The binder covered a mixed surface on a nucleotidyltransferase family protein from unclassified Candidatus Micrarchaeota: a sheet bearing both acidic and hydrophobic side chains, the loops around it, and helices presenting basic residues. All structures and binding outcomes described here were computed, not measured.

Target sequence: MEKFKLREKEIFETLKQLAECEFVIIGGYAVNAYALPRFSVDCDIVIKKKELGEIEKKLQMAGYAKMEGGDVQPLYGGSFARYEKEIEKDFFVSFDVLVDAVYDRISGAVFSAGWVFENSKKRRLYGKTVLDGIDVRIINPDALFVLKFTSARETDIRDIFMMADKVENPKWAKKEISRKIDFERNFEKIREKICSKEFKKNLEGVYGFVENAAFEKRKKILVGMKNS

The 90-residue starting minibinder, which was the first baseline: SPFSGLTNSQLERVVRAMRDALVARESDPDRREALRKLLDAAERGDIDDYEFEVKFSEAFGDDADRRSRTYRAAYLIYRLWRFLRYAPPR

Structure prediction before any mutation:
Amino acid sequence: MEKFKLREKEIFETLKQLAECEFVIIGGYAVNAYALPRFSVDCDIVIKKKELGEIEKKLQMAGYAKMEGGDVQPLYGGSFARYEKEIEKDFFVSFDVLVDAVYDRISGAVFSAGWVFENSKKRRLYGKTVLDGIDVRIINPDALFVLKFTSARETDIRDIFMMADKVENPKWAKKEISRKIDFERNFEKIREKICSKEFKKNLEGVYGFVENAAFEKRKKILVGMKNS
Amino acid sequence: SPFSGLTNSQLERVVRAMRDALVARESDPDRREALRKLLDAAERGDIDDYEFEVKFSEAFGDDADRRSRTYRAAYLIYRLWRFLRYAPPR
């Protein structure tokens, strides 16, 4: 618990040092703007290539070391790098820097940085334990939903369940998902998981008590996305 | 970095080999099975890092020396799967 608080504090301090740079928060920290906060090991940011030199410089000045990710062929139109810092013995904080595009390894889908920036807004980001927020650009809830629905790992399914009532335009979200993948395939995977006997118990294992009316409301919203 | 110069596909194979070696090294059958399940879940994206900490502690308790060495390797494997989420294959 104390080390998770320390990591969250480090993330927020680092984001303050990046404040002059243009970036969008996605992933787990973005979920915390819309759902019950949870800790995350890494902070995912999307940038355009023109910002990379300054972002890298500021991260390295803050004590982060670059882990090489494979730059890929120009066909996907972007690159990716991880920057890590050991903040205690054997305990790390990371920034994942996604340049010009977000590649999803599960589906092979690509989302441009332009799309991410277009679907983002300056917001006050709060943490689970950090006392003060920070004003940063965060991907909008509907676009975050698109990203996580597309990848559909089990932690993504839990995230979109917890933020389901924050999706403002499910028709738009379904359209954007359908441009990238077979919507029906991922929808069935997600429906099977959220309708399973174990899902509510697994959710309570992470968040504690889950109120039945709220659970059923979120379940109904997600199941209804098929007909949007 | 021991992972410098690897393609993302090569890194993926290395991470699986690290998992297999770590699991095989664990002599207690119950801990070995718990560790295998934990690291397979990490590969699938089925757990977050808080869940990783809880499940690891349930399997290994407070044995600081054994916990520390096995923990370091398991946590590295978890972090590498987190990295690979955004990493296109070569």

## Step 1: A87->Y/P89->E

The A87->Y/P89->E variant was predicted to bind far less tightly than the baseline. In the binder's C-terminal loop, Y87 kept alanine's contact with target F80 and its backbone hydrogen bond to R105, and also reached G70 and V72. E89 traded proline's contact with target Y103 for a salt bridge to R105, while binder Y86 lost target V102. A bulky ring or a loosened loop may have been responsible, but the two were not separated.

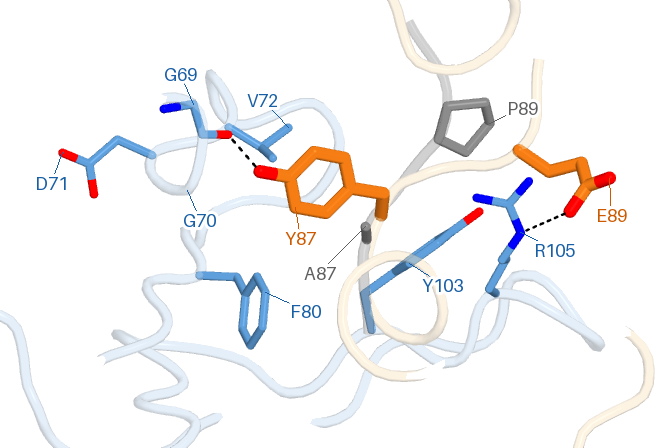
A87->Y/P89->E near target V72, F80, Y103 and R105, with old side chains gray, new ones orange and target residues blue. These views use one predicted model apiece and draw its polar contacts as dashes; the text counts only contacts that most of the models share.

## Step 2: I47->V

With I47->V, modelled engagement of the target was essentially unchanged, and the baseline stood. Both side chains at this loop position only grazed target T155, so removing a methylene group probably mattered little.

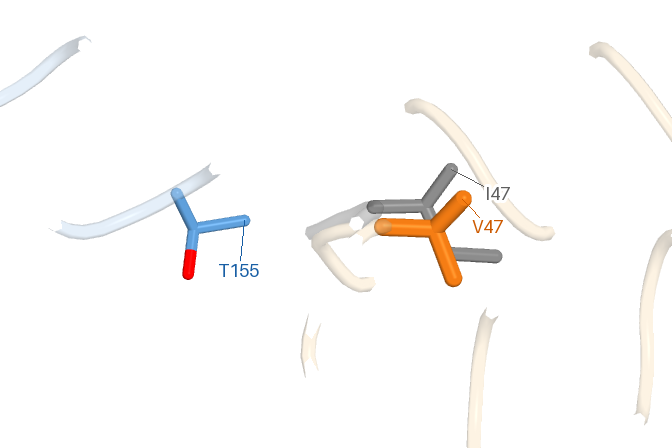
I47->V beside target T155.

## Step 3: F83->E

The computed effect of F83->E was strongly negative. On binder helix 4, F83 had rested against target G69, F80 and R82. The variant could not be placed reliably on the target. A likely reason was the cost of putting a carboxylate into a largely nonpolar seat, even with an arginine nearby.

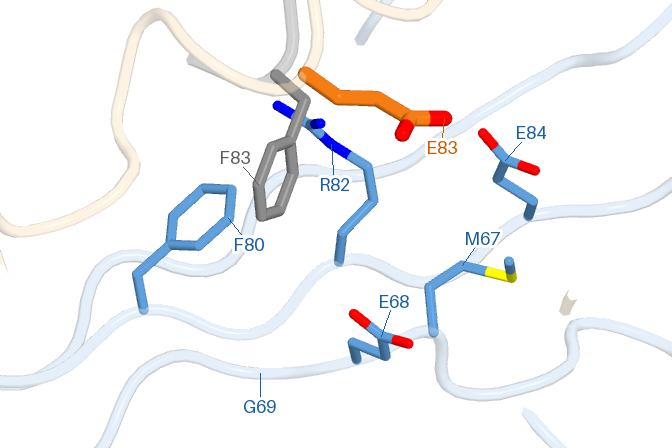
F83->E among target M67, G69, F80 and R82.

## Step 4: D49->E

The binder with D49->E was expected to bind about as avidly as the baseline, which was retained. On helix 3, glutamate preserved aspartate's salt bridge to target R7 and its contact with V41, and also reached F4. The site appeared to accept either length of acid.

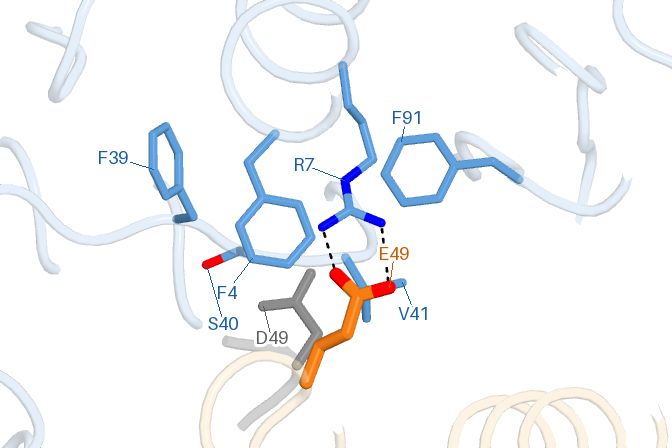
D49->E near target F4, R7 and V41.

## Step 5: Y75->R

For Y75->R, the prediction was worse binding. On helix 4, tyrosine had hydrogen-bonded to target R7 and leaned against F91. Arginine instead paired with target E84 and touched F92. The binder shifted, and its D49 and E53 lost their salt bridges to target R7 and K3. The new charge pairs, including binder D48 with target R38, apparently did not make up for the ring and the original seating.

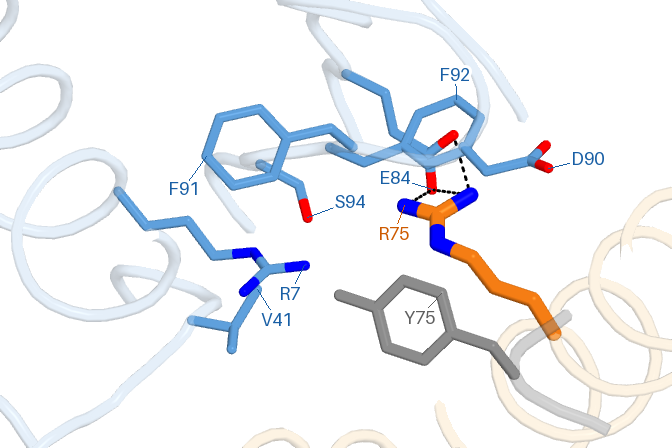
Y75->R near target R7, E84, F91 and F92.

## Step 6: N8->S

The binder bearing N8->S was predicted to stick better and became the baseline. On helix 1, asparagine had hydrogen-bonded to the backbone of target G70, whereas serine merely brushed D71. The contacts did not explain the gain, though serine's known aptitude for capping the start of a helix may have helped.

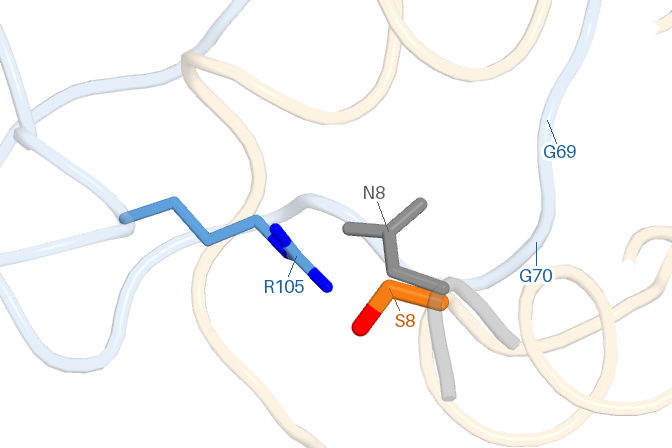
N8->S near target G69, G70 and R105.

## Step 7: R79->L/P88->D

The R79->L/P88->D variant was modelled as binding far less tightly than the baseline. R79, on helix 4, had formed a salt bridge with target E84 and lain against F92, while P88 in the terminal loop had nestled against target Y76 and Y103. No dependable complex emerged. Losing the charge pair, setting an acid against aromatic rings, or both could have been the cause.

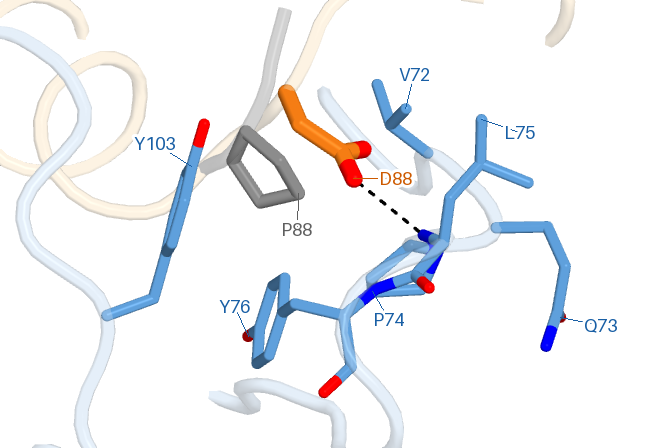
P88->D near target P74, Y76 and Y103.

## Step 8: R85->P

With R85->P, predicted engagement fell sharply. At the end of helix 4, R85 had formed salt bridges with target D42, D44 and D96, plus a backbone hydrogen bond with R105. The variant had no well-defined binding position. Proline offered the acidic cluster no charge and, lacking an amide hydrogen, may also have distorted the helix.

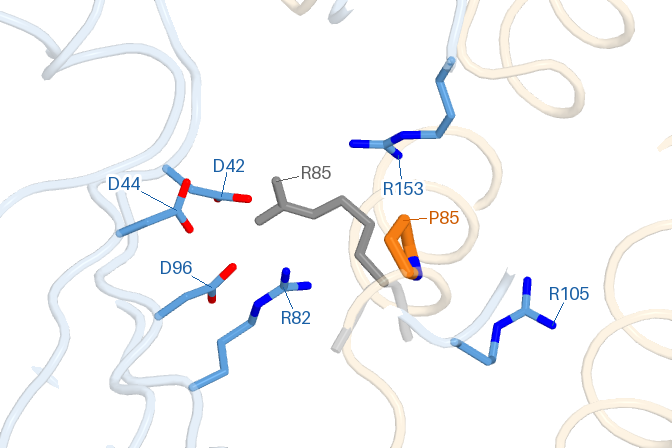
R85->P facing target D42, D44, D96 and R105.

## Step 9: D49->W/F83->D

The computed effect of D49->W/F83->D was strongly negative. W49 still touched target V41 but lost the salt bridge to R7. D83 kept target F80 and paired with target R82, but no longer covered M67 and G69, and the binder shifted. This agreed with step 3 in suggesting that acids suited position 83 poorly, although the tryptophan may have shared the blame.

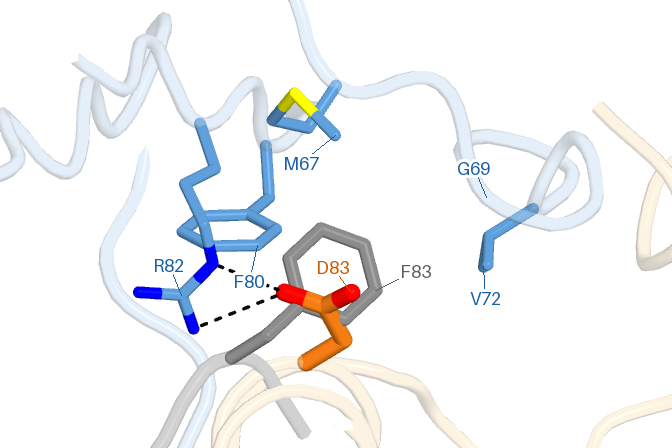
F83->D among target M67, G69, F80 and R82.

## Step 10: R82->W/R85->N

The binder with R82->W/R85->N was expected to bind far less avidly than the baseline. Binder R82, on helix 4, had touched target V41 and paired with D42, next to R85's salt bridges. With both charges gone, no trustworthy arrangement on the target was found, plausibly because the acidic cluster was left without partners.

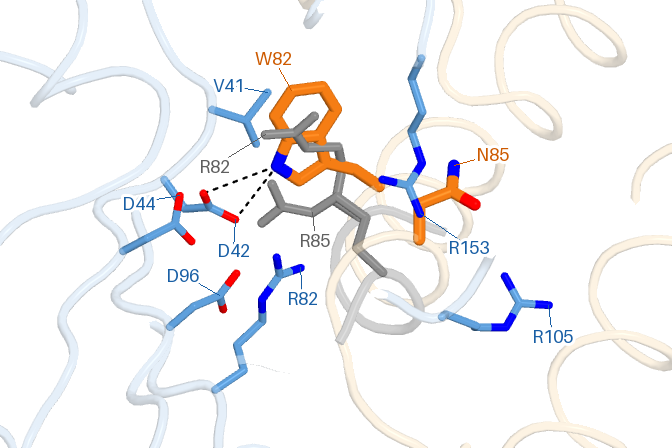
R82->W/R85->N near target V41, D42, D44 and D96.

## Step 11: E51->Q/L80->H/R85->K

For E51->Q/L80->H/R85->K, the prediction was far worse binding. On helix 3, Q51 reduced a salt bridge with target R158 to a hydrogen bond and lost V206. On helix 4, H80 still touched target M67, as leucine had. K85 kept the salt bridge to target D44 but not those to D42 and D96. Lysine's compact amine probably could not span the acids as arginine did, though its share of the loss was not isolated.

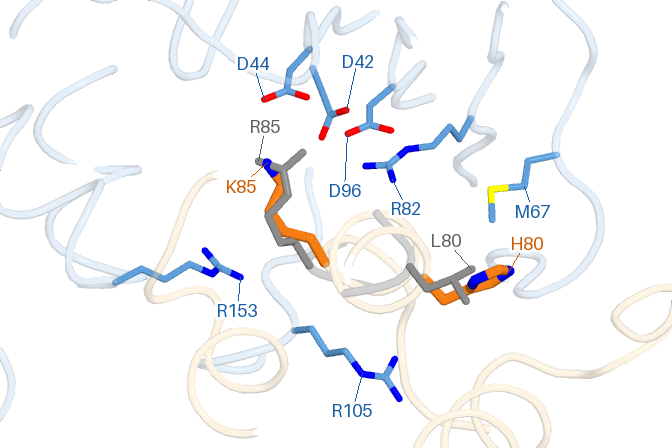
L80->H/R85->K near target M67, D42, D44 and D96.

## Step 12: E51->M

The binder bearing E51->M was predicted to stick less well than the baseline. Glutamate had paired with target R158 and touched V206, whereas methionine made no lasting contact. This lone replacement suggested that the charge pair was useful and that a hydrophobic side chain could not stand in for it.

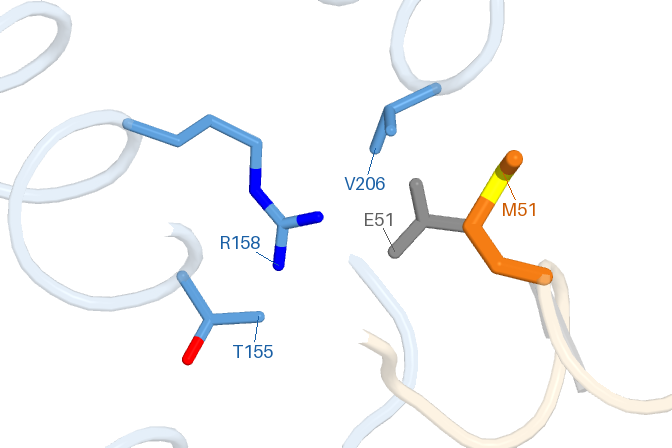
E51->M near target T155, R158 and V206.

## Step 13: D49->T/L80->N

The D49->T/L80->N variant was modelled as binding less tightly than the baseline. T49 stayed against target V41 but lost the salt bridge to R7, and the smaller, polar N80 let go of target M67. Binder E53 also lost its pairing with target K3. Either replacement could have accounted for the decline.

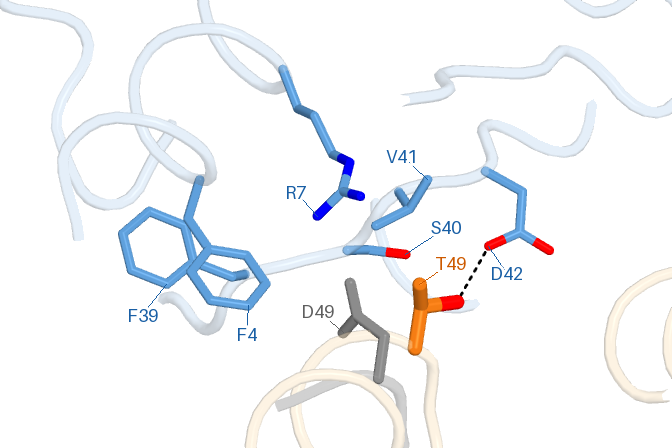
D49->T near target F4, R7 and V41.

## Step 14: S9->N/A87->M

With S9->N/A87->M, predicted engagement intensified, and the variant became the baseline. On helix 1, S9 had made no consistent contact, while N9 hydrogen-bonded to target R105. A87 had only skimmed the target in the preceding baseline, while M87 lay against F80 and bonded to R105 through its backbone. Binder L84 and P88 also gained contacts with R105. The pair seemed to draw the binder in around that arginine, though neither could be credited alone.

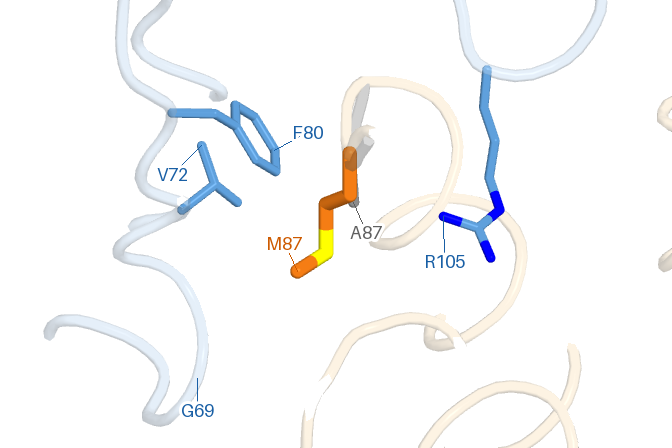
A87->M near target V72, F80 and R105.

## Step 15: D48->N/D49->E/E53->R

The computed effect of D48->N/D49->E/E53->R was roughly neutral, so the baseline stayed. N48, in the loop before helix 3, gave up a salt bridge to target R158, while E49 kept the one to R7. On helix 3, R53 turned a salt bridge with target K3 into a meeting of like charges, but retained F4 and reached F91. The lost pairs may have been dispensable, or offset by the added contact.

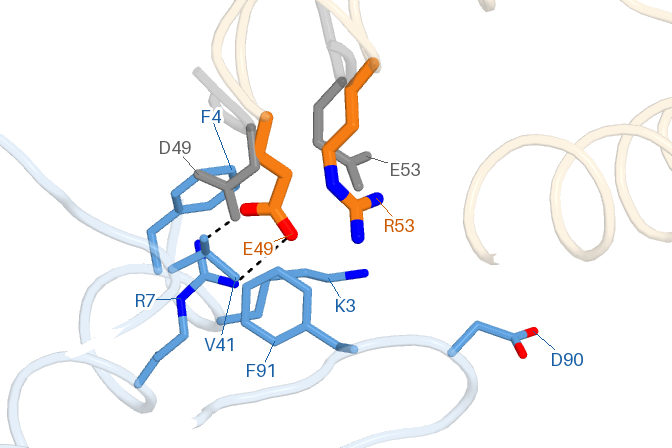
D49->E/E53->R near target K3, F4, R7 and F91.

## Step 16: Y78->L/R82->K/Y86->L

The binder with Y78->L/R82->K/Y86->L was expected to bind far less avidly than the baseline. All three lay on helix 4. L78 lost tyrosine's faint contact with target V41, and K82 failed to keep the salt bridge to D42. L86 still met target F80 and L98 and touched D96, but lost V102 and the hydrogen bond to D44. The replacements at 82 and 86 were the likelier causes, since each removed a well-formed polar interaction.

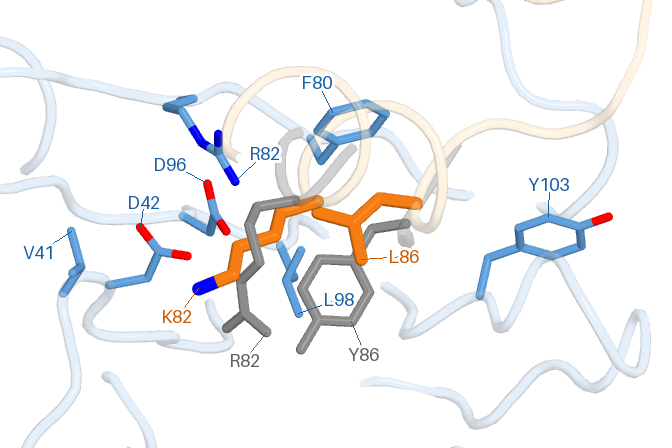
R82->K/Y86->L near target D42, F80, D96 and L98.

## Step 17: F83->M/M87->L/R90->S

For F83->M/M87->L/R90->S, the prediction was better binding, and the variant became the baseline. M83 kept phenylalanine's contacts with target M67, G69, F80 and R82. L87 retained F80 and the backbone bond to R105, adding Q73. At the binder's C-terminus, S90 exchanged arginine's contact with target Q73 for a hydrogen bond to the V72 backbone and a contact with P74. Binder G5 and L6 gained backbone bonds to target D71, and binder L11 met G69. Together, the replacements may have let this target loop settle between the binder's two ends.

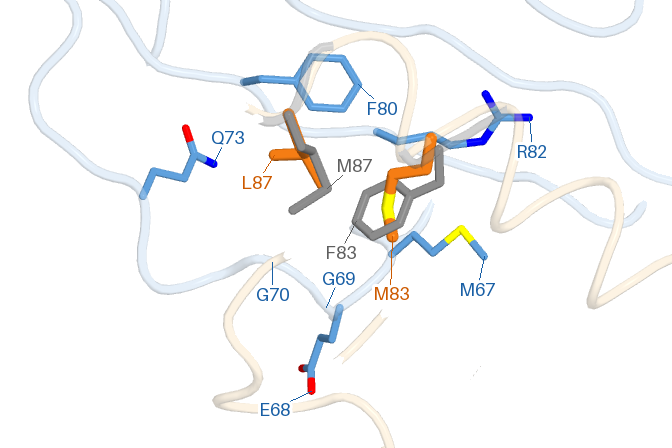
F83->M/M87->L near target M67, G69, Q73, F80 and R82.

## Step 18: F3->L

The binder bearing F3->L was predicted to stick about as well as the baseline, and the replacement was not kept. In the N-terminal loop, phenylalanine had only grazed target E68, G69 and D71, while leucine rested on E68. This peripheral contact apparently added little.

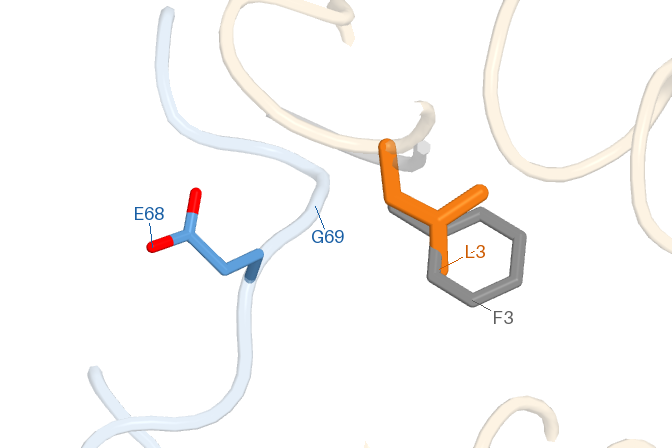
F3->L beside target E68 and G69.

## The resulting design

The best design was the baseline from step 17, carrying N8->S/S9->N/F83->M/A87->L/R90->S relative to the start. It was predicted to bind far better than the starting minibinder, with a confidently modelled interface.

Final sequence: SPFSGLTSNQLERVVRAMRDALVARESDPDRREALRKLLDAAERGDIDDYEFEVKFSEAFGDDADRRSRTYRAAYLIYRLWRMLRYLPPS

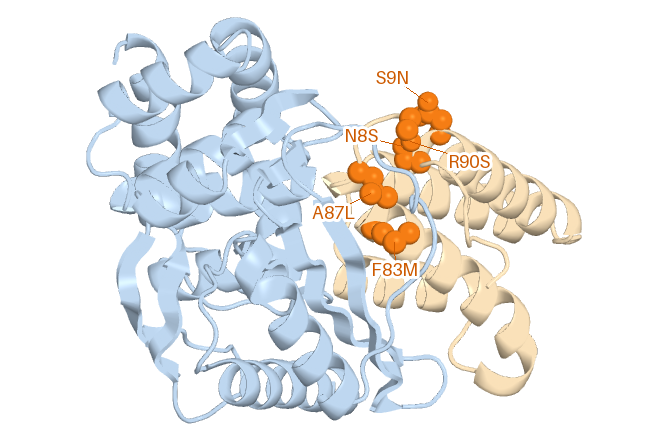
The final complex, with the target pale blue, the binder pale orange and side chains that differ from the start shown as orange spheres.

## What the target wanted

The predictions favored an interface centred on binder helix 4 and the loop after it. Arginine at 85 faced target D42, D44 and D96, supported by arginine at 82, and every variant that replaced either fared far worse, including those with lysine. Position 83 suited phenylalanine or methionine against target M67 and F80, and position 75 preferred tyrosine to arginine. Binder R79, L80, Y86, P88 and P89 also looked worth keeping, although they were changed only in combinations.

On helix 3, the predictions favored glutamate at 51 for target R158 and either acid at 49 for R7. Positions 3, 47, 48 and 53 tolerated the changes tried. The gains came with small polar residues at 8, 9 and 90, methionine or leucine at 87, and methionine at 83, around target R105 and the loop from G69 to P74. Only serine at 8 was isolated as an improvement.

The changes to avoid were acids at 83, proline at 85 and removal of the charges facing the acidic cluster, R7 or R158. A new salt bridge was not reason enough for a replacement, since variants that gained one while giving up a snug nonpolar contact were repeatedly predicted to bind worse.